Reshaping a nanobody against a bacterial winged helix-turn-helix regulator

A serine sat where a leucine-rich helix gave way to an acidic loop, with greasy side chains on one side and negative charges on the other. It belonged to our target, a bacterial winged helix-turn-helix transcriptional regulator, and our binder was a nanobody. Every structure and binding effect described here was inferred by computation, and none was observed in an experiment.

The target sequence: MKTRENNTPALTREALESAAHCLRTLAHPIRLQIVALLLSDELTVGDLASACQVTPAAASTHLGLMKDRGILRAERRGREVYYLVDETAVSGIIDCLRNRFGQK

The starting nanobody: QVQLVESGGGLVQPGGSLRLSCAASGFTFSLVGMAWFRQAPGKEREGVSWLSLDFSFATYVDSVKDRFTISRHNANNTVYLQMNMLKPEDTAIYYCAAKAPGYIHRRNEGYDYWGQGTQVTVSS

Here is the predicted structure of the unmutated complex.
Amino acid sequence: MKTRENNTPALTREALESAAHCLRTLAHPIRLQIVALLLSDELTVGDLASACQVTPAAASTHLGLMKDRGILRAERRGREVYYLVDETAVSGIIDCLRNRFGQK
Amino acid sequence: QVQLVESGGGLVQPGGSLRLSCAASGFTFSLVGMAWFRQAPGKEREGVSWLSLDFSFATYVDSVKDRFTISRHNANNTVYLQMNMLKPEDTAIYYCAAKAPGYIHRRNEGYDYWGQGTQVTVSS
């Protein structure tokens, strides 16, 4: 007799605390926009500032915060610094937002 | 079936203009990006222009900046590439490509959907 394997990961208290921290960090329109852009393209700080209609300094502040909180990591590529999404769960969050709030 | 269809290519003199179109159809999910790539004879395919569909944000390779403009039609899944001040080195097959949602941090990666291409030739 075969038993059905349970593939559902547990939402332990520790997992819920980590998720809440990530969600608090993402709870800002500019940071959500930055993350959505970075999930699908390589963009400089200047590109992100232009896309989000903020100053480069403001964009850098948001990027630094998300890096410090583990959402992003930085990579130096030549003279440029690129930010990459380090928290893989973020992709699913952004997809959910697209489905609920996206305009067709 | 899912499909990208390019049109608008042709022969043009240096300094001329062309507008390429790419119509996307058959997709049952939202696309997050569309882009134009080109391949000249004997060369590797290179990205030319990228459009974030979520935010209508466009970027360009340096060699076409200020000459090419990528845009979209709001009423359908059509993306355009307006090419002005064309040069002989712009001669290539131009391909439309599209990417679905997902984690892809490299600019030229994640383009799983491609058109068959349209020829652009710039010569006297």

Numbering is sequential along each chain, with no antibody scheme. That serine was the target's S40, and the nanobody's K99 hydrogen-bonded to its backbone. From CDR2, F55 and F57 lay against target helices, while D54 paired with target R98. From CDR3, R106 and R107 formed salt bridges with target E42 and D41, respectively. Each round changed the working design, the best so far, and was judged against it. Swaps always refer to nanobody residues.

We began with G33->Q in CDR1, which came out behind in the prediction. The glycine had made no lasting contact, and with glutamine the nanobody could not be placed reliably. The contacts offered no explanation, and the starting design stayed.

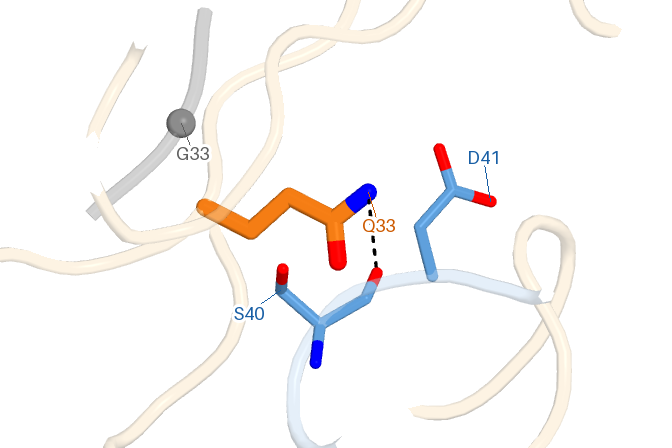
G33->Q near target S40 and D41, with the old side chain gray, the new one orange and target residues blue. Only one of the repeated predictions is pictured each time, with dashes for its possible hydrogen bonds; the text goes by what most predictions agree on, which may be fewer bonds.

The second round combined V32->Y in CDR1 with F57->L in CDR2, and predicted binding was weaker. V32 had rested against target R98, and F57 against target D47, S50 and A51. The variant had no dependable binding position. Extra bulk at one spot or a missing ring at the other could have been responsible, and we kept neither.

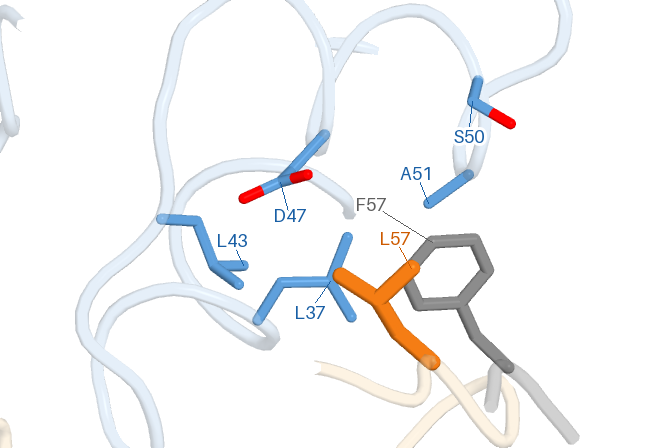
F57->L beside target L37, L43, D47, S50 and A51.

Next came Y103->R in CDR3, which was expected to help. The tyrosine had leaned on target L39 and V85 and hydrogen-bonded to the V85 backbone, whereas arginine lay against target T88. Nanobody T59 gained a hydrogen bond to target D41, and F57 left target S50. Nanobody R106 found a salt bridge with target E75, though it also neared the like-charged R73. The benefit may therefore have come from the interface resettling. R103 entered the working design.

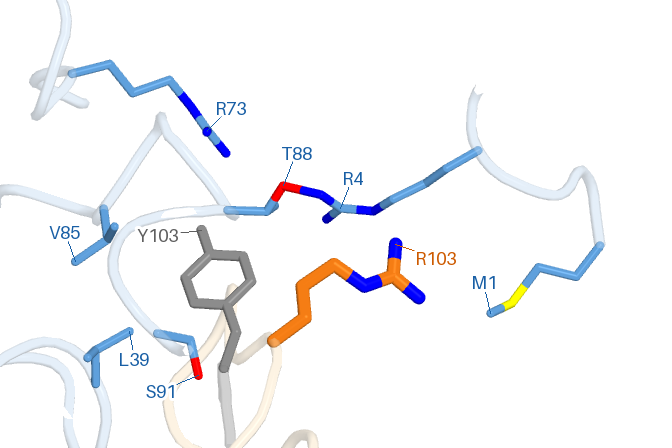
Y103->R among target residues including L39, V85, T88 and S91.

With H105->R, also in CDR3, the variant came out behind in the prediction. Histidine had only grazed target E42 and L84, and the arginine version never settled convincingly. Such light contacts did not explain the setback, and histidine stayed.

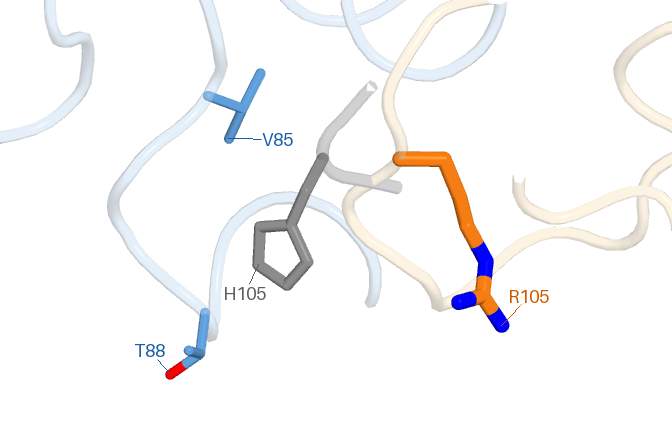
H105->R near target V85 and T88.

In round five, P101->R was predicted to be very harmful. This CDR3 proline had rested on target D95, and the variant lacked a trustworthy fit. Arginine might seem a natural partner for aspartate, but target R98 was close too, and proline may have been bracing the loop. We kept it.

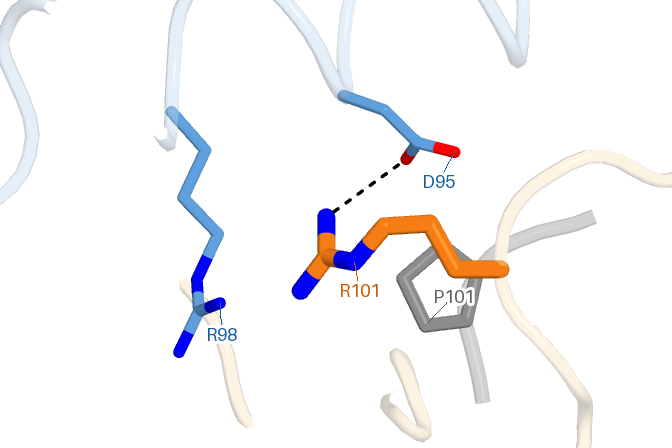
P101->R beside target D95 and R98.

For S52->N in CDR2, predicted binding was stronger. Serine had hydrogen-bonded to target S40, while asparagine instead lay against target L37. Nanobody F57 regained target S50, and R107 lost a backbone hydrogen bond to target E42. The slightly larger neutral side chain probably filled the space better, and we carried it forward.

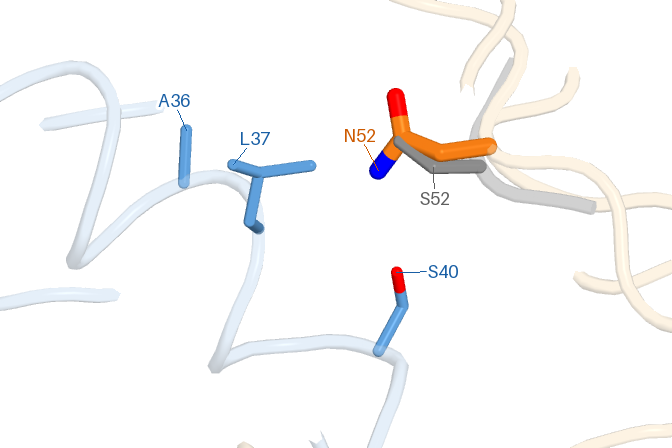
S52->N beside target A36, L37 and S40.

Round seven brought G33->Q and H105->R together, and the pair came out ahead in the prediction. Where glycine had offered nothing, glutamine hydrogen-bonded to target S40 and D41 and nestled against D41. Histidine had by now been skimming target L38, L39 and D41, and its replacement made a backbone-to-backbone hydrogen bond with L39. Nanobody T59 gave up its bond to target D41. Each swap had fared worse alone in an earlier design, so either the pairing or the intervening changes could have mattered. Both joined the working design.

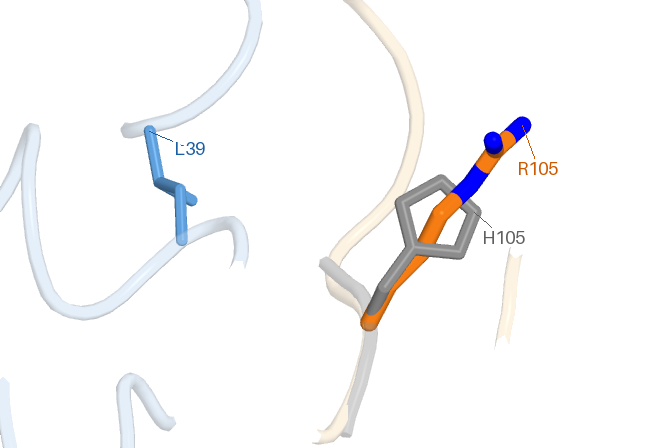
H105->R beside target L39.

Then came K99->V in CDR3, which was expected to hurt badly. Lysine had donated a hydrogen bond to the backbone of target S40. Valine's short hydrocarbon side chain cannot do that, which plausibly explains why no credible complex emerged. Lysine remained.

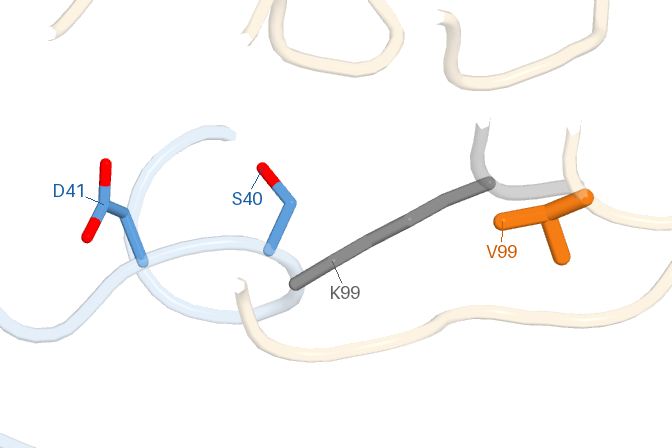
K99->V near target S40 and D41.

The combination of T59->H in CDR2 and G102->R in CDR3 fell far behind in the prediction. Threonine had merely brushed target D41, L43 and D47, while the glycine backbone had hydrogen-bonded to target S91. The variant's placement was uncertain. Arginine may have crowded that close backbone approach, but the histidine could also have been responsible. Both were dropped.

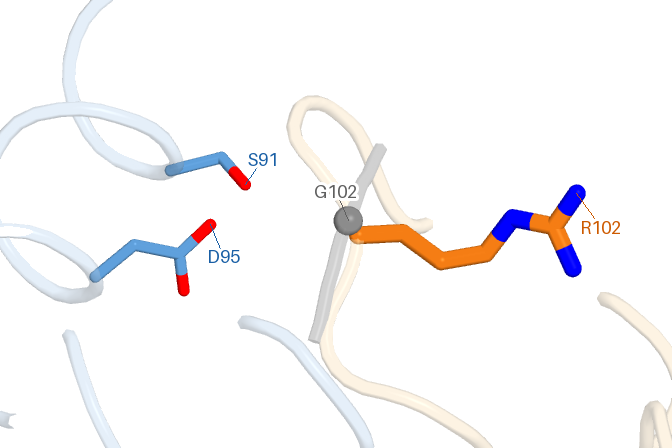
G102->R near target S91 and D95, with the variant overlaid on the earlier design's pose.

In round ten, V32->L made predicted binding much weaker. Valine had been in only faint contact with target S40 and R98. Leucine pressed against S40, and neighboring nanobody Q33 lost its hydrogen bond to that serine. The larger residue may have intruded on a tight spot, and valine stayed.

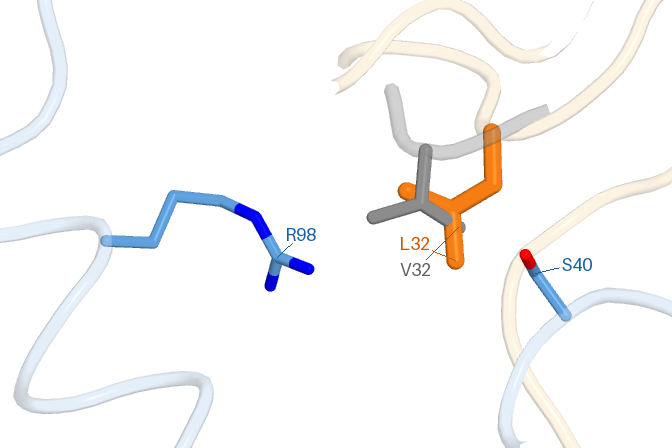
V32->L beside target S40 and R98.

A polar swap there, V32->Q, was likewise predicted to be very harmful. Glutamine also pressed on target S40, and nanobody Q33 lost that hydrogen bond along with its snug fit against target D41. Nanobody N52 gained a bond to target S40 and F57 reached target L37, without making up the difference. Size seemed to matter more than polarity, so we again kept valine.

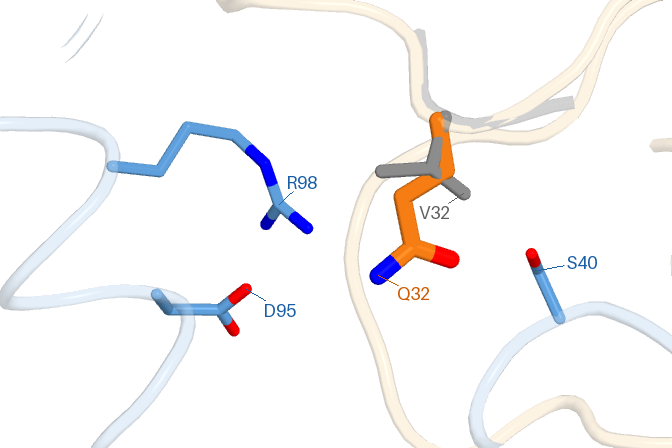
V32->Q near target S40, D95 and R98.

The next swap, N52->E, was expected to hurt considerably. Glutamate lay on target L37 as asparagine had, but nanobody Q33 again lost its bond to target S40 and its close fit against D41. A longer, negative side chain was probably ill suited to a spot beside a leucine and near an acidic loop. Asparagine stayed.

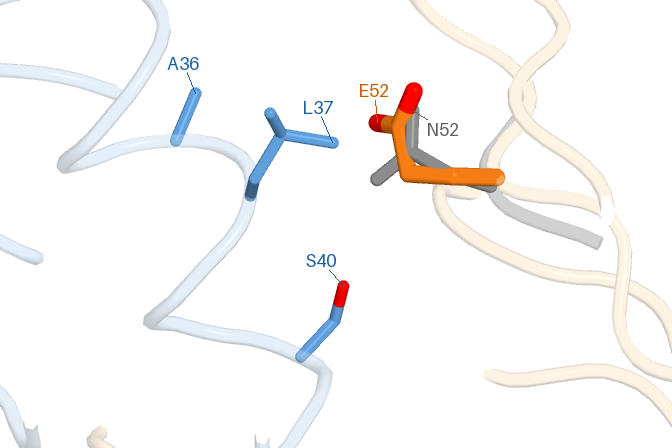
N52->E beside target A36, L37 and S40.

With R107->W in CDR3, predicted binding was far weaker. Arginine had formed a salt bridge with target D41 and lain along E42, and the tryptophan variant found no convincing arrangement. A bulky neutral ring presumably could not replace a flexible positive side chain against these acids. We retained R107.

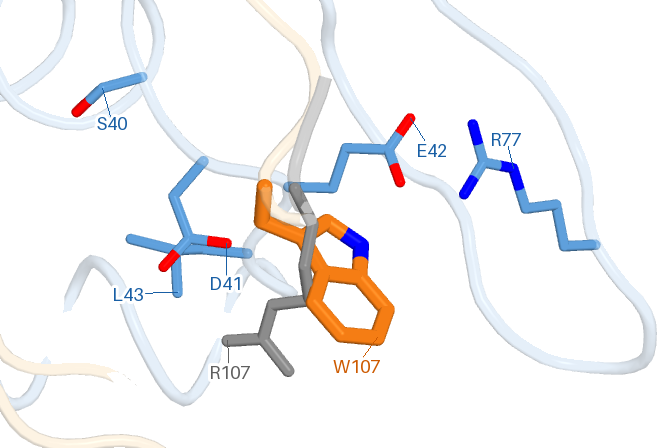
R107->W near target S40, D41, E42, L43 and R77, with the variant overlaid on the earlier design's pose.

Round fourteen tried F29->S in CDR1, and it came out ahead in the prediction. Neither residue touched the target consistently, so the effect was probably indirect. Nanobody F57 gained target L37, I104 gained target S91, and R107 recovered its backbone bond to target E42. Nanobody Q33 lost its bond to target S40 and its close fit against D41, so those losses alone were unlikely to explain the earlier setbacks. S29 became part of the working design.

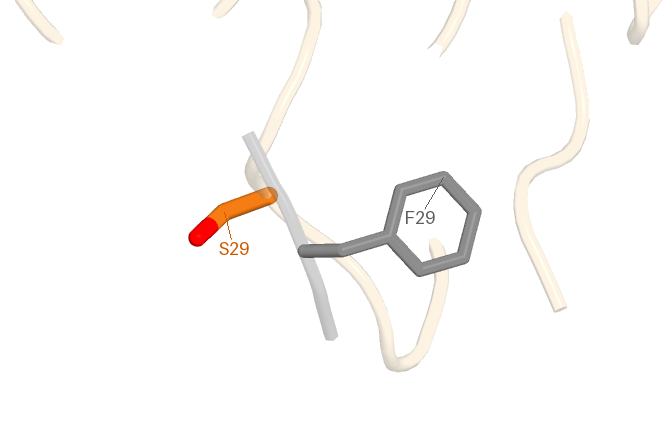
F29->S, with the earlier binder overlaid on the variant's pose and no target residue near enough to draw.

Back in CDR2, F55->K was predicted to be severely harmful. The ring had covered the target's Q33, A36 and L37, and with lysine the nanobody had no reliable seat. This largely nonpolar patch probably suited a flat hydrophobic side chain better than a charged one, and phenylalanine stayed.

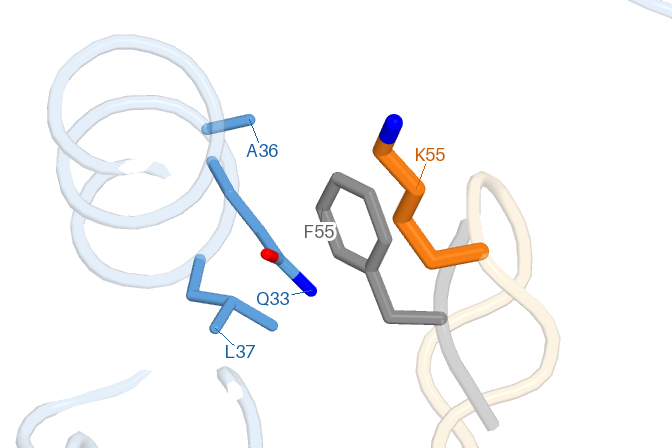
F55->K beside target Q33, A36 and L37.

The reversal N52->S landed far behind in the prediction. Serine scarcely reached target L37, where asparagine had sat closely. Nanobody F57 also lost L37, and I104 came away from target L39 and T88. This supported the idea that asparagine filled a useful space, and we kept it.

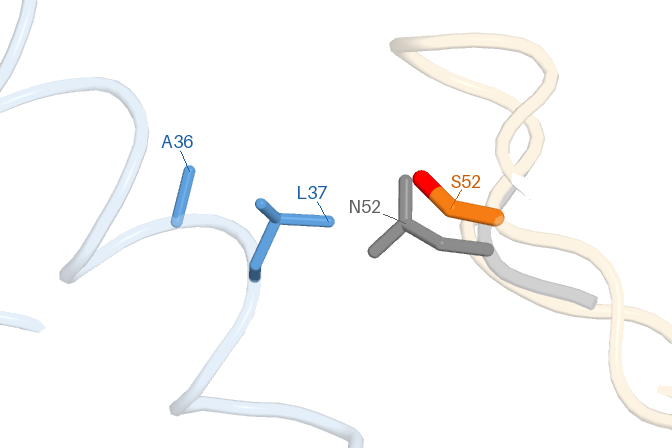
N52->S beside target A36 and L37.

For F57->I, predicted binding was weaker. Phenylalanine had spanned target L37, L43, D47, S50 and A51, while isoleucine held only L37 and A51. Nanobody K99 loosened against target S40, I104 left target S91, and R107 lost its backbone bond to target E42. Greasiness without the ring's breadth was apparently insufficient, so phenylalanine remained.

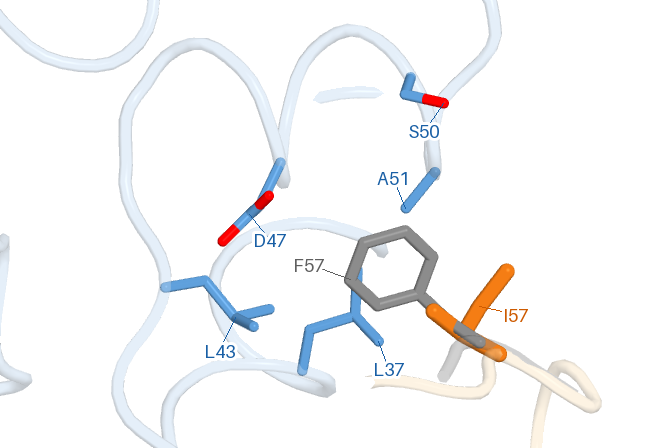
F57->I beside target L37, L43, D47, S50 and A51.

The best design overall was thus the one from round fourteen, carrying F29->S, G33->Q, S52->N, Y103->R and H105->R. It came out far ahead of the start in the prediction, with a confidently modelled interface.

Its sequence: QVQLVESGGGLVQPGGSLRLSCAASGFTSSLVQMAWFRQAPGKEREGVSWLNLDFSFATYVDSVKDRFTISRHNANNTVYLQMNMLKPEDTAIYYCAAKAPGRIRRRNEGYDYWGQGTQVTVSS

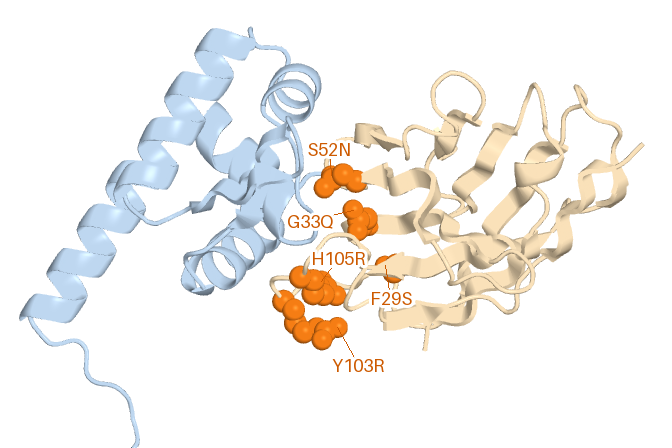
The final complex, with the target pale blue, the nanobody pale orange and side chains that differ from the start as orange spheres.

So what did this target want? On its helices, the predictions favored broad aromatic rings at nanobody positions 55 and 57, with a neutral asparagine at 52 against target L37. On its loop, they favored nanobody K99 reaching the backbone of target S40, and R107 pairing with target D41. The modelled interface also drew on nanobody R106 pairing with target E42 and E75, D54 with target R98, and hydrophobic I104 against target L39 and V85, though those positions were never varied. Nanobody Q33 and the R105 backbone added hydrogen bonds along the target loop, but were favored only when introduced together. Arginine at 103 and serine at 29 seemed to help indirectly.

The predictions argued against enlarging nanobody V32, shrinking or charging N52, replacing P101 with arginine, giving up either CDR2 phenylalanine, or trading K99 or R107 for hydrophobic residues. Above all, they favored rings on the target's helices and long positive side chains on its acidic loop.